# A minibinder for a homolog of phage protein MTPG_00003, step by step

The surface this binder covers has two parts: an exposed strand edge with hydrophobic side chains beside it, and a neighboring patch of largely polar loops. It belongs to a homolog of phage protein MTPG_00003, possibly a single domain of it.

Target sequence: MAAFSDYLESGILEHTLRGTTLPTPSSIYVALFTSDPTDADTGDEVTDSAYVRQDAAKGDSISSGWTSPTDSGDGKVSSNAKVIQFPPIADGSVTVTHYALYDAQSGGNMLYHGEFTVAKTLEINDVLSVDIGGIQVILR

Starting binder, 89 residues: QDLSVKKFSDEAVEAVKEIRKKREEKAKKFGKSSDDAQIAFEKAYQEYLKKTGLTNGNYAAKIEEDKNGNYYGYGVKFKTKEEAEEFIQ

Predicted complex (target, then binder):
């Protein structure tokens, strides 16, 4: 289940109620975390030397990385439309528990965060893949 | 949510390590930040995956130009096309 970041909550309210433009990201980057990112972006992002966030669209248009929203109960869901493959782990054991979606390759603003159903412990040379539909952003 | 863990061949692992090393060296040569090196590594890694069949899909052009006349090589910004072209080599 995904949650809004503080940045996105403020951005949506400023946009919808106060007339401020909410910038469209150039793409959405998937980040991996070893602890809860929190709404305030205070968790522990993976620090392995080979780790980089992954562009969900793989260089294509931003919308190509995500399904058009459809109904999910009384809300809407959008999910990753492409497999997301991280580089092989270089430094040692890391246990991935959460993800977050950012508007930039590094730094930037967190938009959404969520917990994976099953944590994965990665050893040296392991490649973590998020299968199509593996990240579901559900808004209610 | 659906995750899998895979092993690449030893050859692929070594190729990815060399890509990262090269993007770091090029970023230093052109006076770019470590963040820029990460951007370039991600883009070059995706290109590698496509070329070797380790992933499906297309990868955007290595060289891009924005509406302001700036050039990007593997997502890293340059004032001239020639710099971007040299960077991605």
């Amino acid at each position: 289940m995904a949650a809004f970041s503080d940045y996105l909550e403020s951005g949506i309210l400023e946009h919808t109620l106060r007339g401020t433009t909410l910038p469209t990201p150039s793409s959405i980057y998937v980040a991996l975390f070893t602890s809860d990112p929190t709404d305030a972006d205070t968790g522990d992002e993976v620090t392995d030397s080979a780790y980089v966030r992954q562009d969900a669209a793989k260089g294509d248009s931003i919308s190509s990385g995500w399904t058009s929203p459809t109904d999910s109960g009384d809300g809407k869901v959008s999910s990753n439309a492409k497999v997301i493959q991280f580089p092989p782990i270089a430094d040692g054991s890391v246990t991935v528990t959460h993800y977050a979606l950012y508007d930039a390759q590094s730094g930037g603003n967190m938009l959404y965060h969520g917990e994976f159903t099953v944590a994965k412990t990665l050893e040296i040379n392991d490649v973590l893949s998020v299968d199509i539909g593996g990240i579901q952003v559900i808004l209610r | 949510q659906d995750l899998s863990v895979k092993k690449f061949s030893d050859e692929a692992v070594e190729a990815v390590k060399e890509i990262r090393k090269k993007r770091e060296e090029k970023a230093k040569k052109f006076g770019k930040s470590s963040d820029d090196a990460q951007i370039a590594f991600e883009k070059a890694y995706q290109e590698y995956l496509k070329k070797t069949g380790l992933t499906n899909g297309n990868y955007a052009a290595k060289i891009e130009e924005d509406k302001n006349g700036n050039y990007y090589g593997y997502g890293v910004k340059f004032k001239t096309k020639e710099e971007a072209e040299e960077f991605i080599q």

The binder's first strand pairs with the target around Val127 and Ser129. Its first helix rests against target Pro88, and its second crosses target Val52, Gln54 and Asp55. All structures and outcomes here come from computer prediction, with nothing measured in a laboratory. Each step makes substitutions in the running best, initially the starting binder, and is compared with it.

## Step 1: E42R

Binder Glu42, in the second helix, packs against target Gln54 and hydrogen-bonds to the backbone of Asp55. What happens with arginine there?

Prediction: Computed binding goes down sharply, and no reliable complex emerges. Arginine may be too long, or unable to replace the backbone bond. Charge alone is a poor explanation, since target Asp55 is acidic.

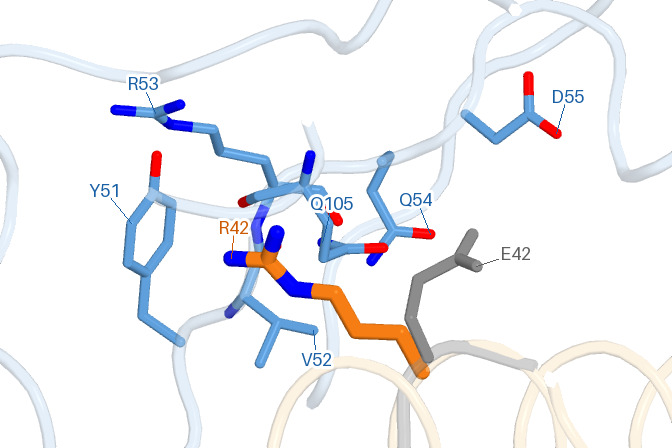
E42R is laid onto the earlier pose near target Val52, Gln54 and Asp55, with the old side chain gray, the new one orange and target residues blue. These views use one predicted model apiece and draw its polar contacts as dashes; a bond that most other predictions lack is treated as absent in the text.

## Step 2: D2Y, E42H, Y45D

Binder Asp2 makes a backbone hydrogen bond with target Asp131, and Glu42 meets Gln54 and Asp55. Binder Tyr45, in the second helix, lies against target Phe86 and Pro87 and bonds to the Phe86 backbone. How does replacing all three fare?

Prediction: The variant ranks far lower, with its placement uncertain. Trading a packed aromatic ring for a short acid looks costly, but no single substitution can be blamed.

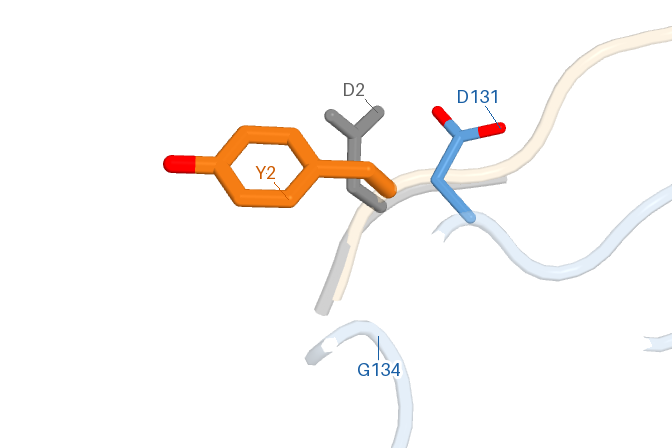
D2Y is shown with target Asp131 and Gly134.

## Step 3: N58E

Binder Asn58, in a loop, only grazes target Lys58 and Asp60. What does an acid do here?

Prediction: The ranking holds level. Glutamate merely brushes the target lysine and forms no salt bridge, so it is probably too peripheral to matter.

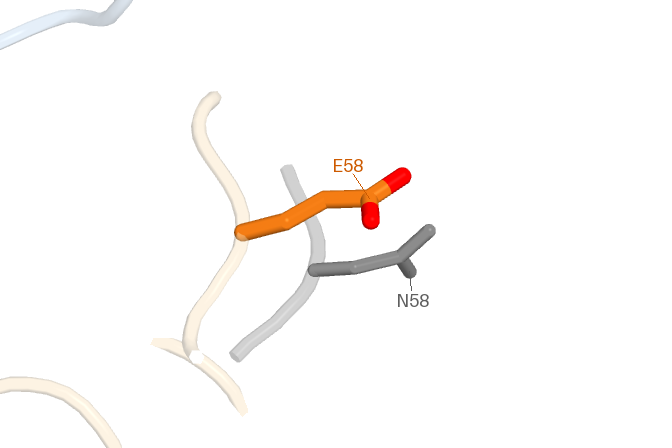
N58E is shown with the old binder laid onto the new pose and no target residue close enough to draw.

## Step 4: F8W

Binder Phe8, just past the first strand, rests on target Pro88 and Val127. How does a larger ring compare?

Prediction: Computed binding is about the same. Tryptophan keeps both partners and adds a backbone bond with target Asn125. Elsewhere, binder Asn58 bonds to target Asp60, while binder Leu54 and Thr55 lose their bonds to Gln85. Either ring seems to cover this patch adequately.

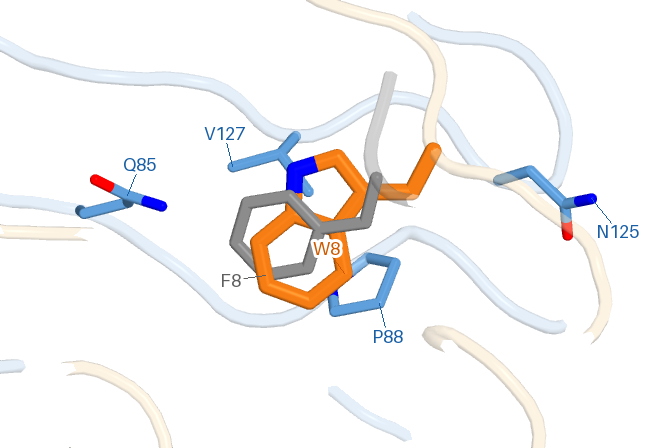
F8W is shown with target Gln85, Pro88, Asn125 and Val127.

## Step 5: I39T

Binder Ile39, in the second helix, leans on target Gln105. What follows from a smaller, more polar side chain?

Prediction: The calculation has no real preference. Threonine hardly reaches Gln105, suggesting that this packing contributes little.

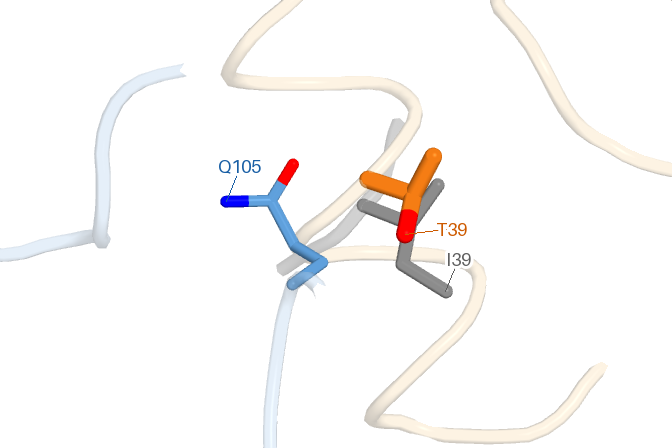
I39T is shown with target Gln105.

## Step 6: K6L

Binder Lys6 pairs with target Val127 through the strand backbone. What does leucine change?

Prediction: The variant ranks about level. The backbone bond survives, and leucine packs against target Val127 and Ser129. Binder Tyr59 gains contact with target Lys58 and Gly59, while binder Lys7 loses its bond to Ile124. The pairing appears to work with either side chain.

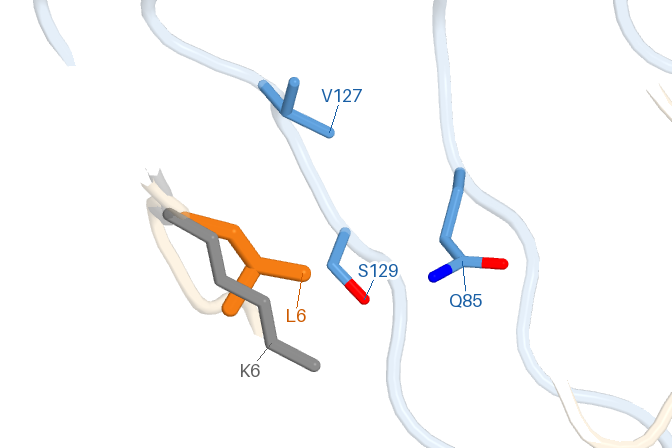
K6L is shown with target Gln85, Val127 and Ser129.

## Step 7: Q46P

Binder Gln46, in the second helix, hydrogen-bonds to target Gln54. How does proline fare?

Prediction: It ranks worse. Proline makes no lasting target contact, and binder Phe41, Glu42 and Tyr45 lose packing against Pro87, Gln54 and Phe86, respectively. New contacts with target Gln105 and Asp60 do not compensate. Proline lacks both a polar side chain and a backbone NH, so it probably disturbs the helix as well as removing the bond.

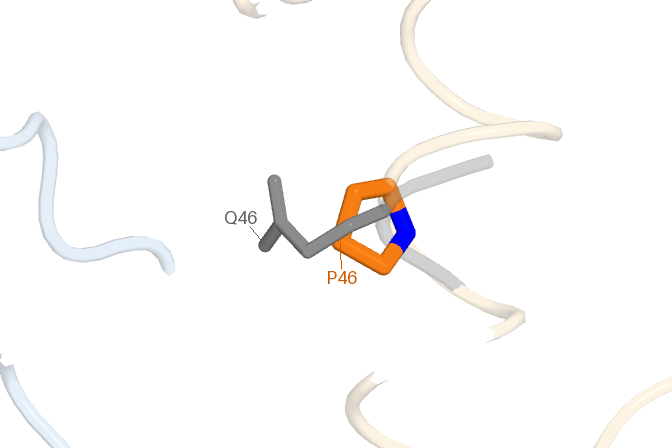
Q46P is shown with the old binder laid onto the new pose and no target residue near enough to draw.

## Step 8: L3Y, V13A, V16T

Binder Leu3, on the first strand, nestles among target Phe116, Lys120, Leu128 and Val130. In the first helix, Val13 and Val16 cover target Pro88, with Val13 also touching Asn125. What is their combined replacement worth?

Prediction: It is strongly disfavored by the calculation, which finds no dependable binding position. Tyrosine may crowd the hydrophobic cluster while alanine and threonine weaken the cover over Pro88, though these effects cannot be separated.

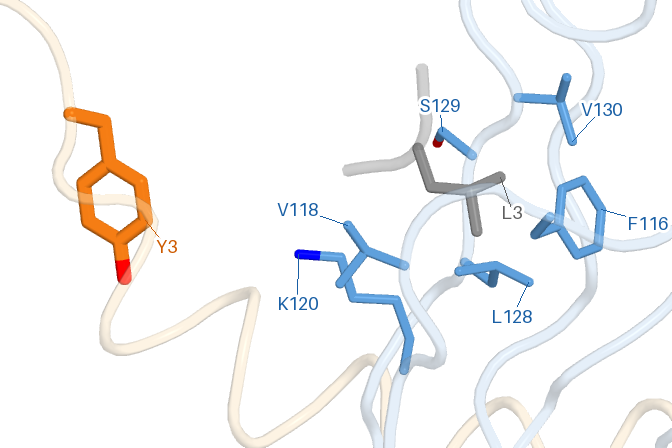
L3Y is laid onto the earlier pose among target Phe116, Lys120, Leu128 and Val130.

## Step 9: D2Y, S4A, R20E

Binder Asp2 bonds to the backbone of target Asp131. On the strand, Ser4 pairs with target Ser129 and also bonds to Asp131, while Arg20 in the first helix touches target Ala50. How does this set rank?

Prediction: Far lower, without a trustworthy complex. Alanine lacks serine's hydroxyl and glutamate reverses a charge, so either could contribute. D2Y also appears in step 2, but is never tested alone.

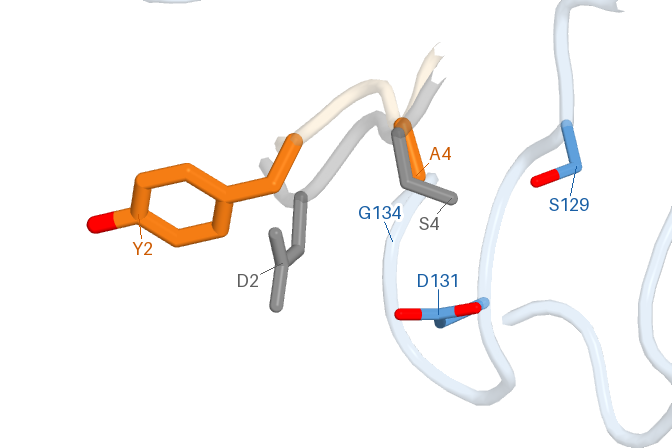
D2Y and S4A are shown with target Ser129, Asp131 and Gly134.

## Step 10: Q46N

Binder Gln46 offers its amide to target Gln54. What happens when the side chain is one carbon shorter?

Prediction: Computed binding goes up, and Q46N is carried forward in the new running best. Asparagine keeps the hydrogen bond to Gln54. A shorter, less flexible arm may hold it more readily, although the contacts do not themselves explain the gain.

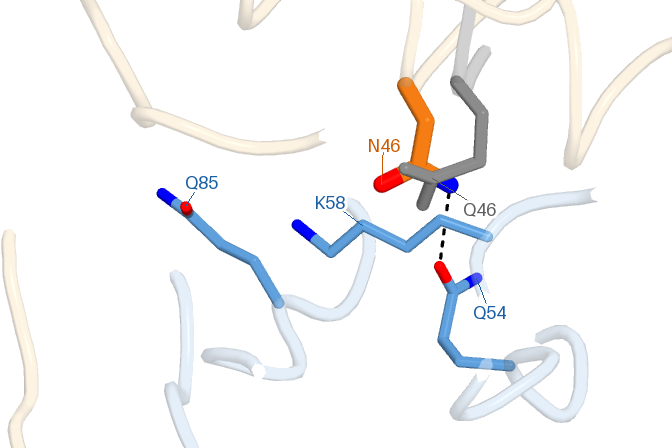
Q46N is shown with target Gln54, Lys58 and Gln85.

## Step 11: L3I, V5A, L49K

Binder Leu3 sits in the cluster around target Phe116, and its strand neighbor Val5 packs against Lys120, Leu122 and Asp126. Binder Leu49, in the second helix, touches target Gln85. What comes of changing them together?

Prediction: The variant ranks far worse and cannot be placed reliably. Different branching at position 3, lost bulk at 5 and a new charge at 49 could each spoil the packing.

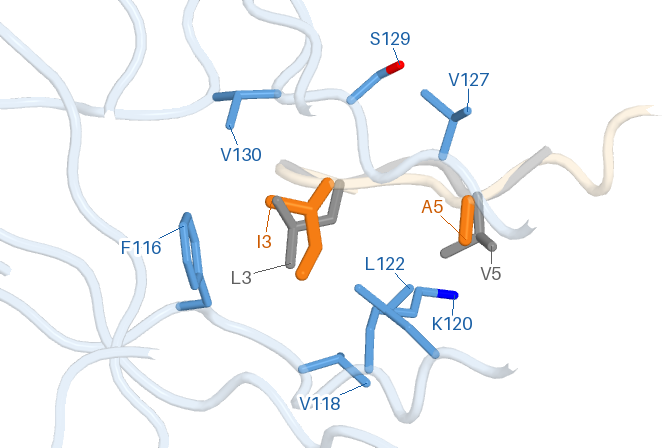
L3I and V5A are shown with target Phe116, Lys120, Leu122 and Val130.

## Step 12: L54K

In the running best, binder Leu54 lies in a loop and only brushes target Gln85. What does lysine do there?

Prediction: Computed binding drops steeply, leaving no credible complex. So faint a contact does not explain this. Leucine may instead support the binder's own fold in a way that a polar side chain cannot.

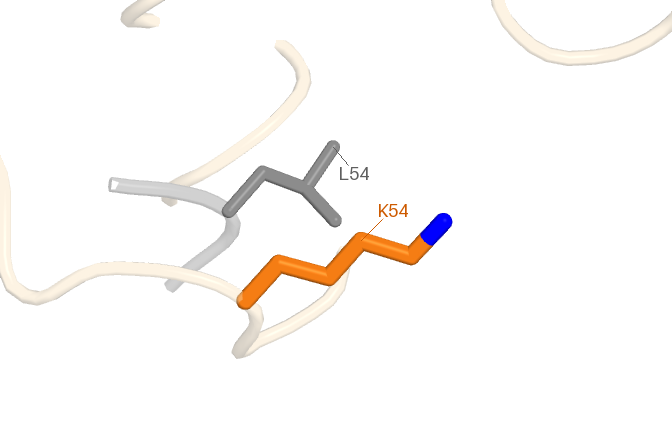
L54K is laid onto the earlier pose, with no target residue close enough to draw.

## Step 13: L3Y, E42K, L54N

Binder Leu3 packs beside target Phe116, and Leu54 skims Gln85. Binder Glu42 now touches target Val52, Gln54 and Gln105 while bonding to the Asp55 backbone. How do these substitutions combine?

Prediction: The calculation heavily disfavors them and leaves the placement unresolved. E42K echoes step 1 and L54N echoes step 12, so there are several plausible causes besides L3Y.

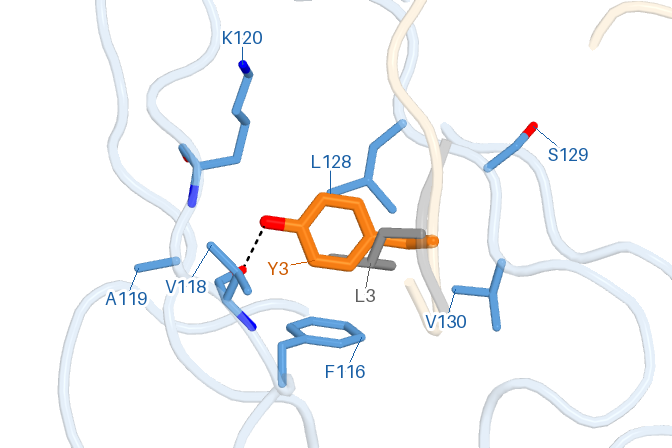
L3Y is shown with target Phe116, Lys120, Leu128 and Val130.

## Step 14: E42L

Binder Glu42 lies among target Val52, Gln54, Asp55 and Gln105. How does an uncharged, hydrophobic replacement compare?

Prediction: The ranking is essentially unchanged. Leucine packs against target Tyr29, Gln54 and Asp55, while binder Ile39 loses a backbone bond to Gln105 and binder Lys43 its salt bridge with Asp55. The acid therefore seems dispensable, perhaps because a medium-sized side chain can pack here instead.

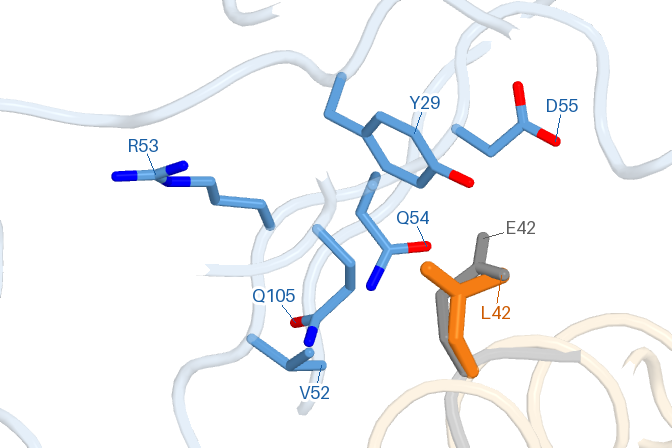
E42L is shown with target Tyr29, Gln54, Asp55 and Gln105.

## Step 15: R20K, D35K, F41L

Binder Arg20 touches target Ala50 and bonds to its backbone. In the second helix, Asp35 bonds to target Ser106, and Phe41 covers Val52 and Pro87. What is the effect of replacing these?

Prediction: Computed binding stays about level. Binder Lys20 just grazes target Ser49, Lys35 rests on Ser106, and Leu41 keeps only Val52. Binder Gln38 gains a bond to Ser106 as Ile39 loses one to Gln105. These positions seem to have some latitude, though gains and losses could be cancelling.

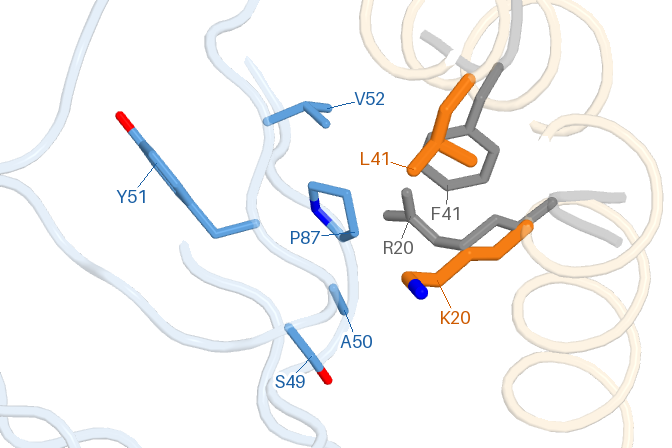
R20K and F41L are shown with target Ser49, Ala50, Val52 and Pro87.

## Step 16: D2P, Q38E, T55S

Binder Asp2 now touches target Phe116, Thr117 and Gly134, with hydrogen bonds to Thr117 and the Asp131 backbone. Binder Gln38, in the second helix, packs against target Val52, and loop residue Thr55 skims Lys58 and Gln85. How does this trio fare?

Prediction: It ranks higher, and all three substitutions enter the running best. Binder Pro2 retains the Asp131 bond and Gly134 contact, Glu38 stays on Val52, and Ser55 bonds to Gln85. The gain comes despite binder Glu42 nearing the like-charged Asp55, Arg20 losing its packing on Ala50 and Ile39 its bond to Gln105. Proline may stiffen the strand's start and serine may secure the loop, but neither is isolated.

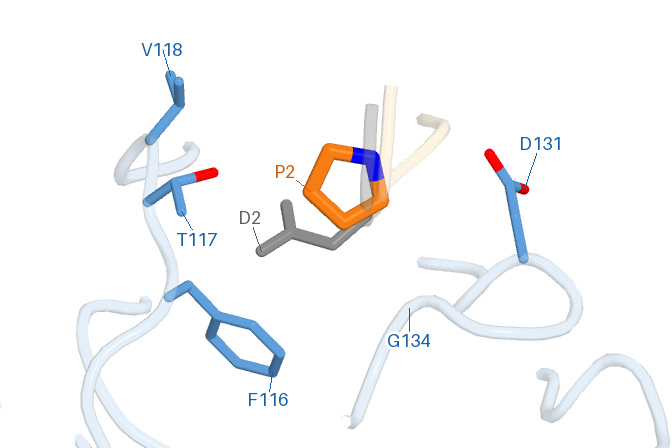
D2P is shown with target Phe116, Thr117, Asp131 and Gly134.

## Step 17: K6F, F41M, N58H

Binder Lys6 pairs with target Val127, Phe41 covers Val52 and Pro87, and Asn58 grazes Lys58, Asp60 and Lys82. What happens when all three change?

Prediction: The variant ranks much lower, with no convincing complex. Each position has accepted another side chain earlier, so these particular replacements or their combination are presumably responsible. The contacts do not reveal which.

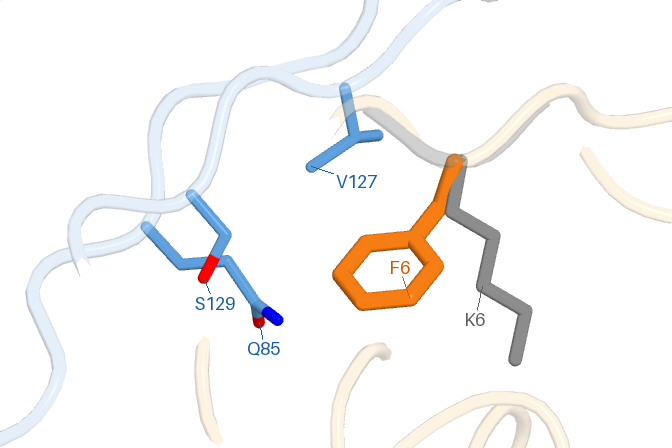
K6F is shown with target Gln85, Val127 and Ser129.

## Step 18: R20L, E38N, A60L

Binder Arg20 bonds to the backbone of target Ala50, and Glu38 packs against Val52. Binder Ala60, in a loop, lightly touches target Lys58, Gly59 and Asp60. How does this combination compare?

Prediction: Computed binding goes down by a wide margin, and the placement becomes unreliable. Leucine might crowd the loop at position 60, or asparagine might fall short of Val52. The cause remains open.

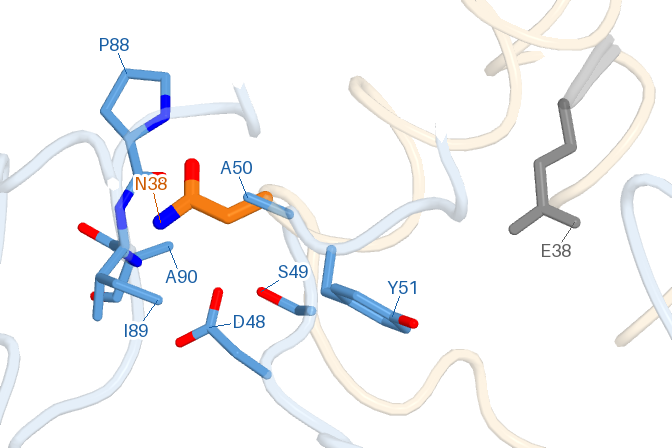
E38N is laid onto the earlier pose near target Ser49, Ala50, Tyr51 and Pro88.

## What does this target want from a binder?

The overall best is the design from step 16, carrying D2P, Q38E, Q46N and T55S. It ranks far higher than the start, and its interface is predicted with confidence.

Final binder: QPLSVKKFSDEAVEAVKEIRKKREEKAKKFGKSSDDAEIAFEKAYNEYLKKTGLSNGNYAAKIEEDKNGNYYGYGVKFKTKEEAEEFIQ

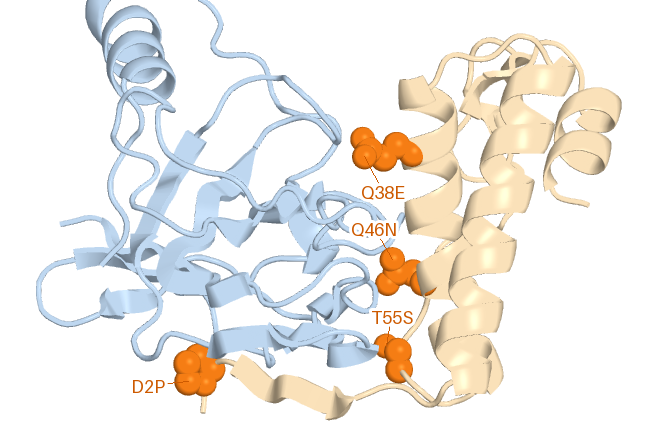
The whole final complex shows the target pale blue, the binder pale orange and the side chains that differ from the start as orange spheres.

The predictions favor a binder strand paired with target Val127, Ser129 and Asp131. Binder Leu3 and Val5 supply aliphatic packing beside it, Ser4 bonds to Asp131, and Lys7 forms a salt bridge with Asp126. An aromatic ring at binder position 8, together with Val13 and Val16, covers target Pro88, while Tyr45 lies over Phe86 and Pro87. Support for keeping Leu3, Ser4, Val5, Val13, Val16 and Tyr45 rests on modelled contacts and combined substitutions only.

Along the polar loops, the calculation prefers asparagine at binder position 46, which reaches target Gln54 and Lys58 in the final model. Pro2, Glu38 and Ser55 are favored as a group. Position 42 accepts glutamate or leucine, and positions 6, 39 and 58 tolerate some variation.

The clearest things to avoid, by these predictions, are arginine at binder position 42, proline at 46 and lysine at 54, each disfavored on its own. Every tested combination that alters Leu3 or puts tyrosine at position 2 also ranks far lower.